Side-chain replacements in a nanobody against a DUF4258 protein

The target is a DUF4258 domain-containing protein from the Terrabacteria group.

Target sequence: MQFRYSRHSLERQVLRELPPGMAEVVFSQADNHYYDSLTRALVAVKRMLFQGVERDVALTYLWNVEQEIICITIHPLKDGQKERRVQNERWTPYESESAL

Starting nanobody (VHH) sequence: EVQLVESGGGLVQTGGSLRLSCTASGSIFSFNLMGWYRQVPGTQYELVAGIFRGGNTFYEDSVKGRFTISRDNAKNTLYLQMNSLKPEDTGMYYCAGLDVKAISSSWGQGTQVTVSS

A model of the two together, with the target as the first chain:
Amino acid sequence: MQFRYSRHSLERQVLRELPPGMAEVVFSQADNHYYDSLTRALVAVKRMLFQGVERDVALTYLWNVEQEIICITIHPLKDGQKERRVQNERWTPYESESAL
Amino acid sequence: EVQLVESGGGLVQTGGSLRLSCTASGSIFSFNLMGWYRQVPGTQYELVAGIFRGGNTFYEDSVKGRFTISRDNAKNTLYLQMNSLKPEDTGMYYCAGLDVKAISSSWGQGTQVTVSS
């Protein structure tokens, strides 16, 4: 399976000066995956060093019938943004949190 | 490699129901995510419903309350119950599974759903 990038994703990656191969690292080594009801896409999130700071880095993706991962966007999240999106049910997490 | 085969598509009138089935040649737990995509030829695929390995489900907004995804682990089968069907639900429906760690996926051949006025 290959990673492919939308034109929008490539343009944003250049503007954000992201290292090559970051999308594959975020996808395969994610701490969690989510479904985003607003974009109708999946999200992988990995806590990692980015420009010297630990940040949650989010990859928005789909996969297609040609067995490709289509990378739509990749960007760091603001503090608490992941938690807020789960709390407001915009994001459905792959792994549920349990108080028990 | 796990193979997926869909069935249950057909022609139905507006307001009708269909149940799609997707049978896997191996364990459906080999996928971190299974779901149903739909496409009108010449358009993009839409992810309409999915289920994560741990059981959390999700739906595209236009099908919430009408479609229900479920699985039967003993039969290695994923289901999509489609109720209150509308003409805009017409399309080719594909069962798909994604193994994120292996960076691999499986797709079925598709089953046609046609909803008439």
């Amino acid at each position: 399976m290959q990673f492919r990038y939308s034109r929008h994703s490539l343009e944003r990656q250049v503007l954000r000066e992201l290292p090559p191969g970051m999308a594959e690292v975020v996808f395969s080594q994610a701490d969690n995956h989510y479904y985003d009801s607003l974009t109708r896409a999946l999200v992988a999130v990995k806590r990692m060093l980015f420009q010297g700071v630990e940040r949650d880095v989010a990859l928005t993706y789909l996969w297609n019938v040609e067995q490709e991962i289509i990378c739509i966007t990749i960007h760091p999240l603001k503090d608490g943004q992941k938690e807020r999106r789960v709390q407001n049910e915009r994001w459905t997490p792959y792994e549920s949190e349990s108080a028990l | 490699e796990v193979q997926l085969v869909e069935s249950g598509g057909g022609l139905v009138q507006t307001g009708g129901s269909l149940r799609l089935s997707c049978t896997a040649s191996g364990s459906i737990f080999s996928f971190n995510l299974m779901g149903w995509y739909r496409q009108v030829p010449g358009t993009q695929y839409e992810l309409v419903a999915g289920i994560f390995r741990g059981g959390n489900t999700f739906y595209e907004d236009s099908v919430k309350g009408r479609f229900t995804i479920s699985r039967d682990n003993a039969k290695n089968t994923l289901y999509l119950q489609m109720n209150s069907l509308k003409p805009e639900d017409t399309g080719m429906y594909y069962c798909a599974g994604l193994d994120v760690k292996a960076i691999s996926s499986s797709w079925g051949q598709g089953t046609q759903v046609t909803v008439s006025s």

All structures here are computed, and every effect on binding is a prediction that no experiment has tested.

1. The first replacement is S105R, in the binder's CDR3 (numbering runs sequentially along each chain). Ser105 rests against the target's Trp63. S105R likely makes the nanobody a much looser binder than the parent sequence, here the starting design. The model finds no reliable pose, perhaps because a long, charged side chain cannot fit where serine sits. Ser105 stays.

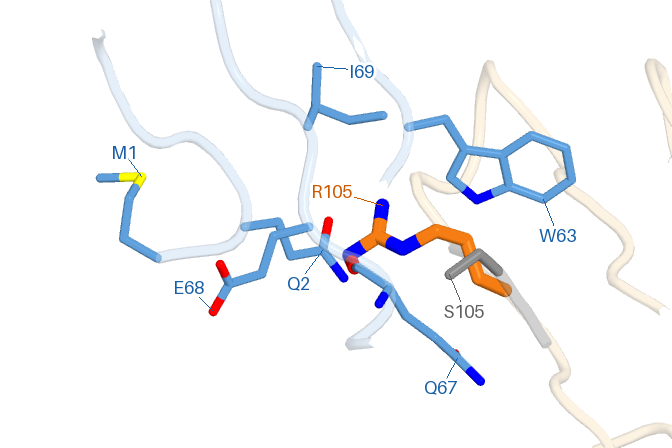
S105R near target Trp63, Gln67 and Ile69, with the old side chain in gray, the new one in orange and target residues in blue. Dashes in these pictures mark polar contacts in a single prediction; the text counts only contacts that most of the models share.

2. A96L enlarges another CDR3 residue that touches the target's Trp63. Probably, it leaves the nanobody binding less tightly than the parent sequence. The predicted complex is too uncertain to show leucine's contacts, but its extra bulk may crowd the tryptophan ring. Alanine is kept.

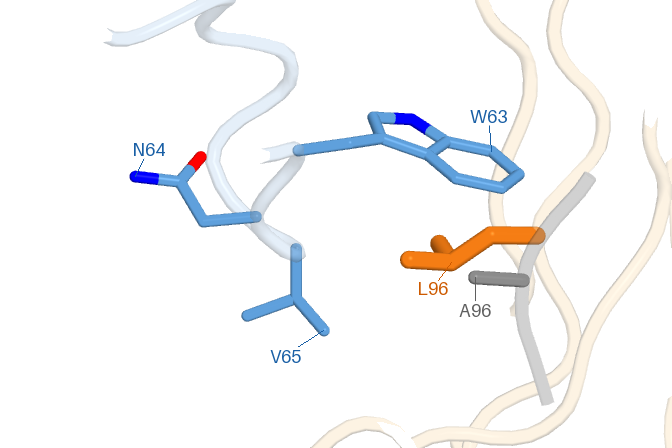
A96L beside target Trp63, Asn64 and Val65.

3. L33F changes a CDR1 leucine that lies against the target's Leu42 and Trp63. Set against the parent sequence, this design is predicted to underperform by a wide margin. No dependable binding mode emerges. Both side chains are hydrophobic, so the site may need leucine's particular shape. Leu33 remains.

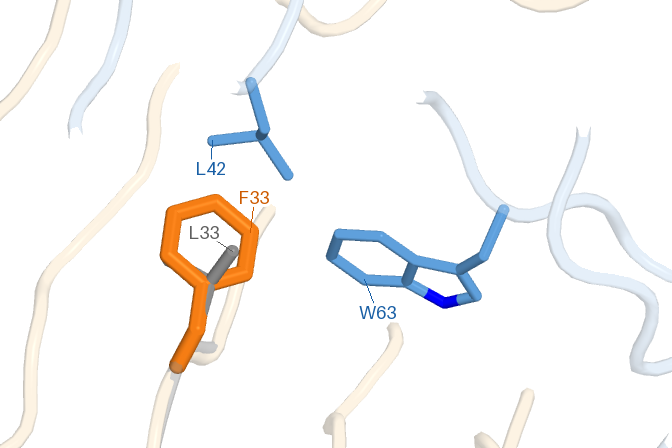
L33F laid onto the parent sequence's pose, with target Leu42 and Trp63.

4. Let's talk about F52M with S105F. The binder's Phe52, in CDR2, contacts target Tyr34, Pro93 and Tyr94, while its Ser105 meets target Trp63. The pair is predicted to hurt binding badly and is dropped. The nanobody cannot be placed with confidence. Losing a ring at 52, adding one at 105, or both could be responsible.

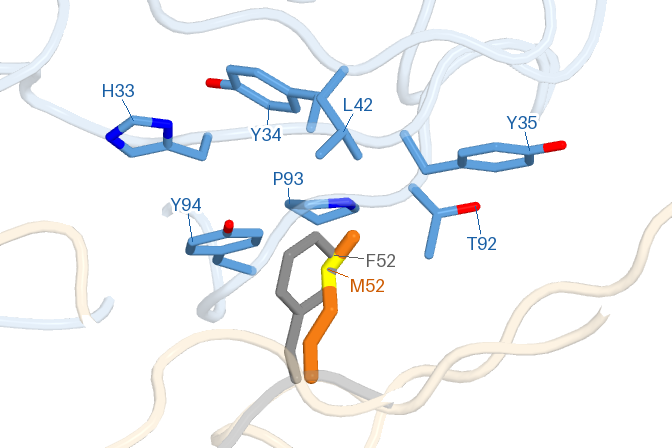
F52M among target Tyr34, Pro93 and Tyr94.

5. This design combines F52L and I103Y. The binder's Phe52 sits on target Tyr34, Pro93 and Tyr94, and its CDR3 Ile103 nestles among target Met1, Phe3, Phe27 and Ser28. Together the replacements likely make a far looser binder than the parent sequence, which stands. The modeled pose is unreliable. Leucine lacks a flat face and tyrosine may be too bulky, but their effects cannot be separated.

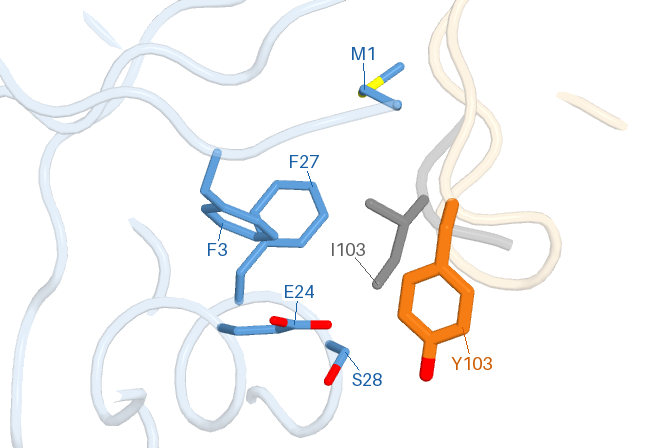
I103Y laid onto the parent sequence's pose, near target Met1, Phe3, Phe27 and Ser28.

6. F52Y adds just a hydroxyl to the binder ring that contacts target Tyr34, Pro93 and Tyr94. The prediction is that this leaves the nanobody binding much less tightly than the parent sequence. With no trustworthy pose to inspect, one guess is that the site fits phenylalanine closely and offers the hydroxyl neither room nor a partner. Phe52 is retained.

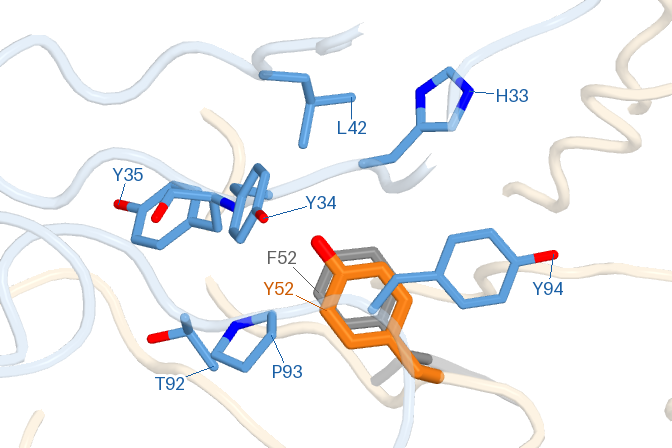
F52Y with target Tyr34, Tyr35, Pro93 and Tyr94.

7. S105W puts the largest side chain in place of the binder serine beside target Trp63. In the modeling, it falls far short of the parent sequence and is discarded. No convincing complex forms. Arginine, phenylalanine (in a pair) and tryptophan have all fared poorly here, which points to size as the shared problem.

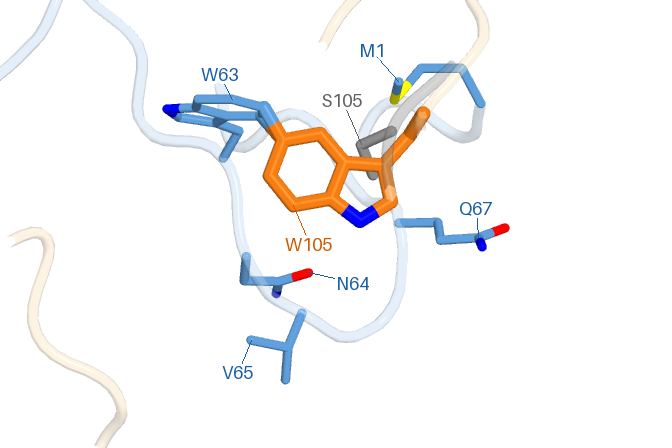
S105W next to target Trp63, Asn64, Val65 and Gln67.

8. Consider L33M together with R53H. The binder's Leu33 touches target Leu42 and Trp63, and its CDR2 Arg53 leans on target Tyr94. The combination is expected to hurt binding severely, so the parent sequence stays. The new contacts cannot be read reliably. Methionine gives up leucine's branching and histidine gives up arginine's reach and most of its charge, and either loss might matter.

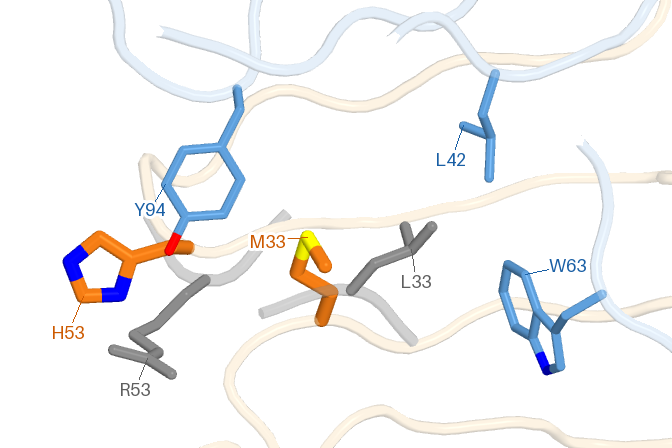
L33M and R53H laid onto the parent sequence's pose, with target Leu42, Trp63 and Tyr94.

9. I103L moves a methyl branch on the CDR3 residue lodged against target Met1, Phe3, Phe27 and Ser28. It likely makes the nanobody a much looser binder than the parent sequence. The model does not settle on a pose. Since the two residues are isomers, this patch appears sensitive to shape as well as greasiness. Isoleucine stays.

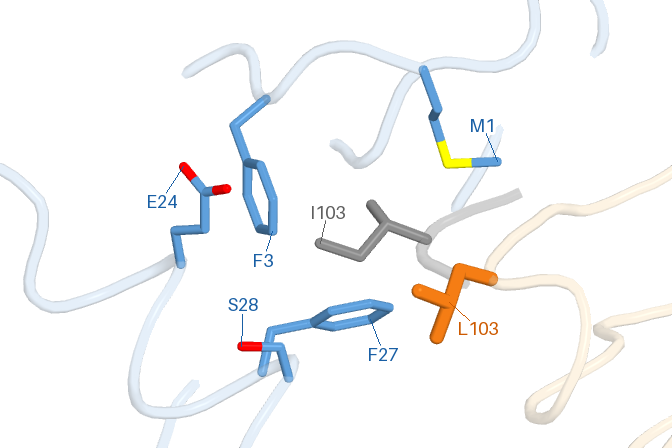
I103L laid onto the parent sequence's pose, among target Met1, Phe3, Phe27 and Ser28.

10. F58Y alters the CDR2 phenylalanine that lies on target Tyr35. Probably, it leaves the nanobody holding the target far less tightly than the parent sequence does. The computed placement is too doubtful to reveal a cause, though burying a hydroxyl without a hydrogen-bond partner would be costly. Phe58 is kept.

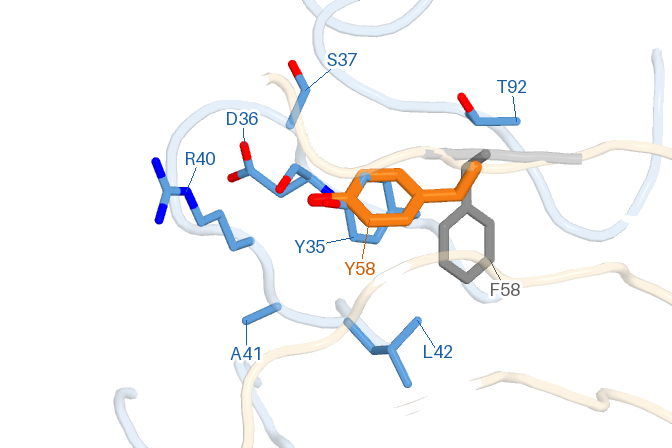
F58Y laid onto the parent sequence's pose, near target Tyr35, Arg40, Leu42 and Thr92.

11. F58T and A96M change binder residues that touch target Tyr35 and Trp63, respectively. Against the parent sequence, this set is predicted to do far worse, and it is not carried forward. It yields no credible pose. Threonine removes an aromatic surface, while methionine may crowd position 96 as leucine seemed to, so neither can take the blame alone.

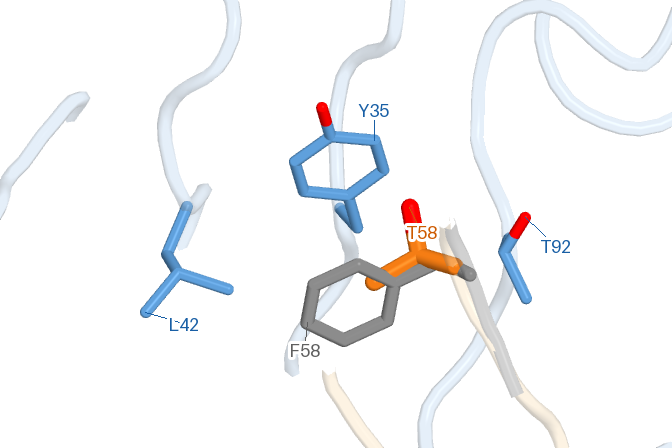
F58T laid onto the parent sequence's pose, with target Tyr35, Leu42 and Thr92.

12. Let's talk about D99N and V100A, both in CDR3. Asp99 has no lasting contact with the target, whereas Val100 touches target Phe27 and His33. The pair is predicted to help binding and becomes the new parent sequence. Asn99 also makes no steady contact, Ala100 keeps only Phe27, and the binder's Asn32 loses its hydrogen bond to target Tyr94. These contacts do not explain the gain. Removing a negative charge may help, but neither replacement is tested alone.

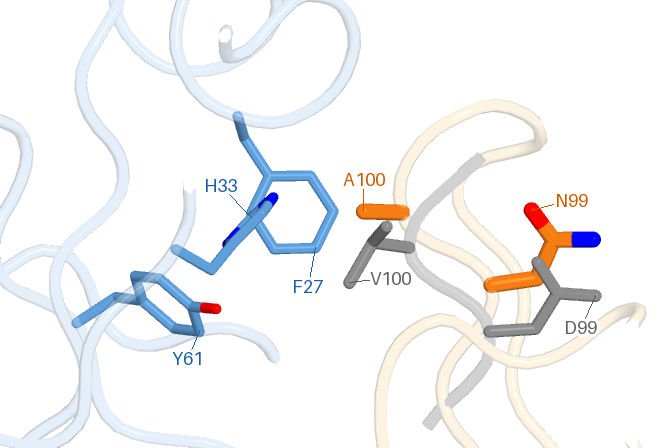
V100A and D99N with target Phe27, His33 and Tyr61.

13. L33G and L98F come next. The binder's Leu33 contacts target Leu42 and Trp63, and its CDR3 Leu98 contacts target Met1, Phe27 and Trp63. The two likely make a much looser binder than the new parent sequence, and both are dropped. The predicted arrangement is uncertain. Glycine could leave a cavity and phenylalanine could overfill the space beside Trp63, with either enough to upset the fit.

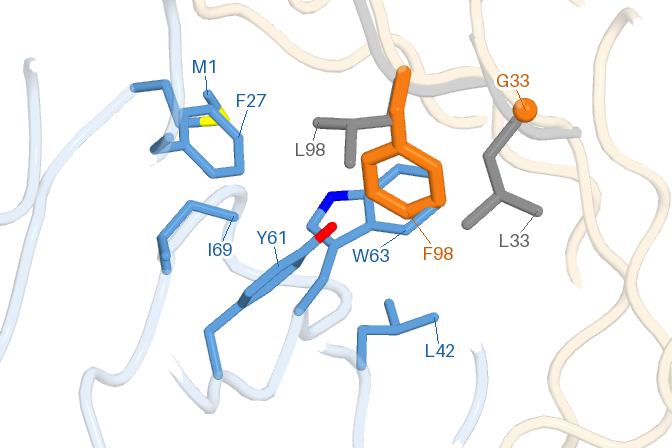
L98F and L33G laid onto the parent sequence's pose, near target Met1, Phe27, Leu42 and Trp63.

14. N32F replaces a CDR1 asparagine that rests on target Tyr94. By prediction, it leaves the nanobody binding about as tightly as the parent sequence. Phe32 keeps Tyr94 and reaches target His33, but binder Phe52 loses its contact with His33 and binder Phe58 loses one with target Thr92. The gains and losses may simply cancel. Asn32 stays.

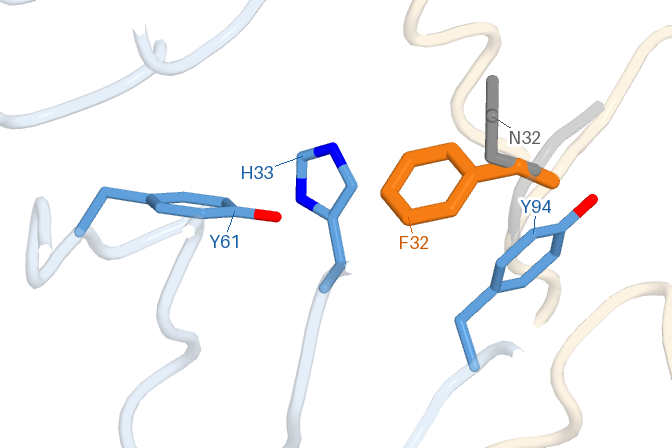
N32F beside target His33, Tyr61 and Tyr94.

15. A100L lengthens the CDR3 alanine that touches target Phe27. Compared with the parent sequence, it is predicted to come out ahead, and it is carried forward. Leu100 spans target Phe27 and His33, and binder Asn32 regains its hydrogen bond to target Tyr94. Meanwhile binder Phe52, Arg53 and Leu98 lose touch with target His33, Tyr94 and Phe27, respectively. Fuller nonpolar coverage of the rings, along with the restored bond, plausibly outweighs those losses.

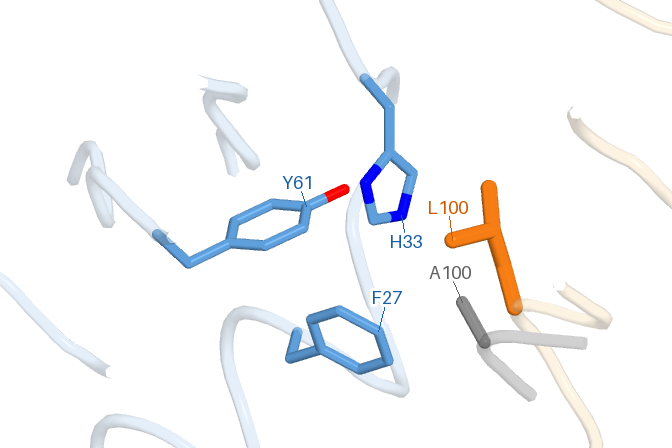
A100L with target Phe27, His33 and Tyr61.

16. Now take L100D, which swaps the binder leucine lying on target Phe27 and His33 for an acid. It is expected to hurt binding greatly relative to the parent sequence. No well-defined complex is found. A carboxylate would probably shed water against these rings and get little in return. Leu100 remains.

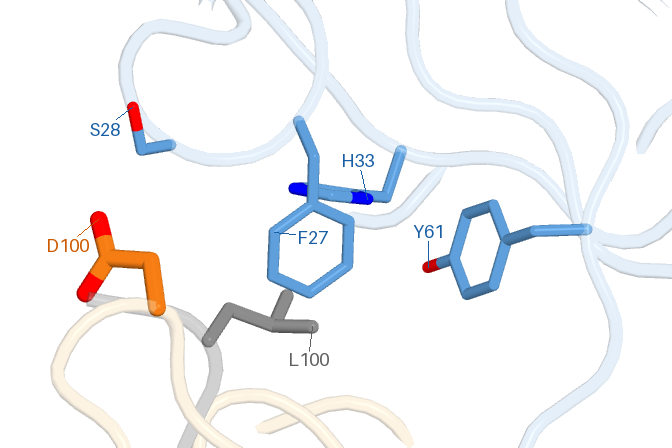
L100D near target Phe27, Ser28, His33 and Tyr61.

17. L98N puts a polar amide at a CDR3 position whose leucine now touches only target Trp63. In the model, it likely makes the nanobody a far tighter binder, and this design becomes the parent sequence. Asn98 still lies against Trp63. The binder's framework Leu47 picks up target Leu42 and Leu62, and its Leu100 reaches target Tyr94. Binder Leu33 and Tyr37 both let go of Trp63, including Tyr37's hydrogen bond to that residue's backbone. The smaller side chain may let the interface settle differently, since the changes in contact all lie elsewhere.

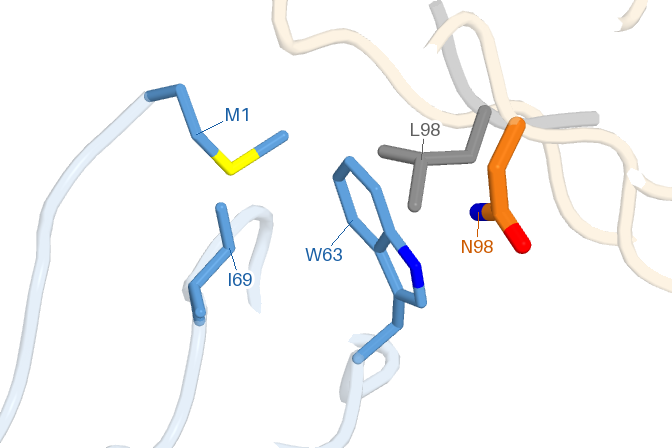
L98N with target Met1, Trp63 and Ile69.

18. S104Y enlarges a CDR3 serine that only grazes target Met1 and Trp63. Probably, it leaves the nanobody binding much less tightly than the parent sequence. Tyr104 finds no steady contact and the modeled pose moves. Binder Leu47 loses target Leu62, binder Phe52 loses target Tyr34, and the salt bridge from binder Glu60 to target Arg40 breaks. Making room for the ring seems to disturb distant contacts, so Ser104 is kept.

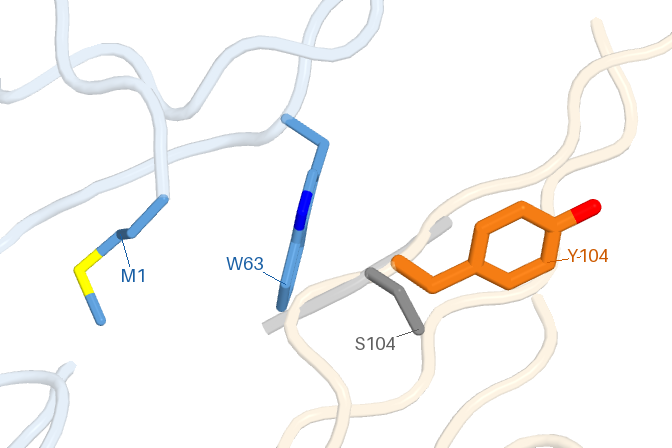
S104Y beside target Met1 and Trp63.

The best overall is design 17, which carries L98N, D99N and V100L relative to the start and is predicted to bind far better, with a confidently modeled interface.

Final sequence: EVQLVESGGGLVQTGGSLRLSCTASGSIFSFNLMGWYRQVPGTQYELVAGIFRGGNTFYEDSVKGRFTISRDNAKNTLYLQMNSLKPEDTGMYYCAGNNLKAISSSWGQGTQVTVSS

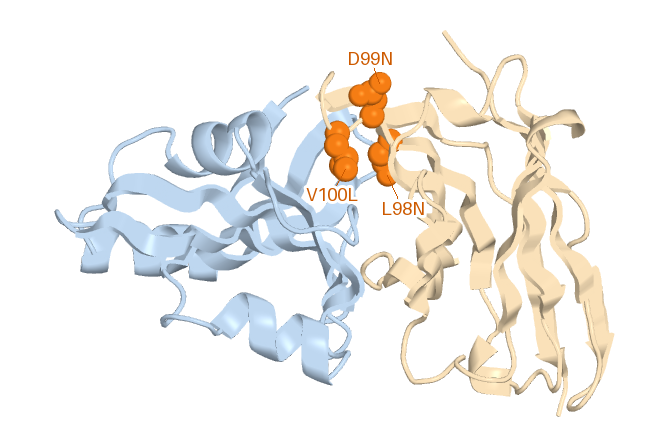
The whole final complex, with the target in pale blue, the binder in pale orange and the side chains changed by L98N, D99N and V100L as orange spheres.

So what does this target want? Around its Trp63, the predictions favor compact binder side chains: Ala96, Asn98 and Ser105, the last also hydrogen bonding to target Gln67. The binder's framework contributes too. Its Trp107 covers target Trp63 through Val65 and bonds to the Asn64 backbone, its Tyr45 meets target Val65, its Leu47 joins CDR1 Leu33 on target Leu42, and its Glu60 pairs with target Arg40.

On the target's aromatic surface of His33, Tyr34, Tyr35 and Tyr94, the predictions favor phenylalanine at binder positions 52 and 58 and a nonpolar leucine at 100. Binder Asn32 adds a hydrogen bond to target Tyr94, and binder Asn56 bonds to target Ser96 and the Pro93 backbone. The target's patch of Met1, Phe3, Phe27 and Ser28 prefers isoleucine at binder position 103. Neutral Asn99 is part of the favored binder, though its own contribution is unknown.

The predictions argue against bulk at binder positions 96, 104 and 105, an acid at 100, and even the conservative-looking L33F, F52Y, F58Y and I103L. They favor preserving those side chains and tuning CDR3 positions 98 to 100.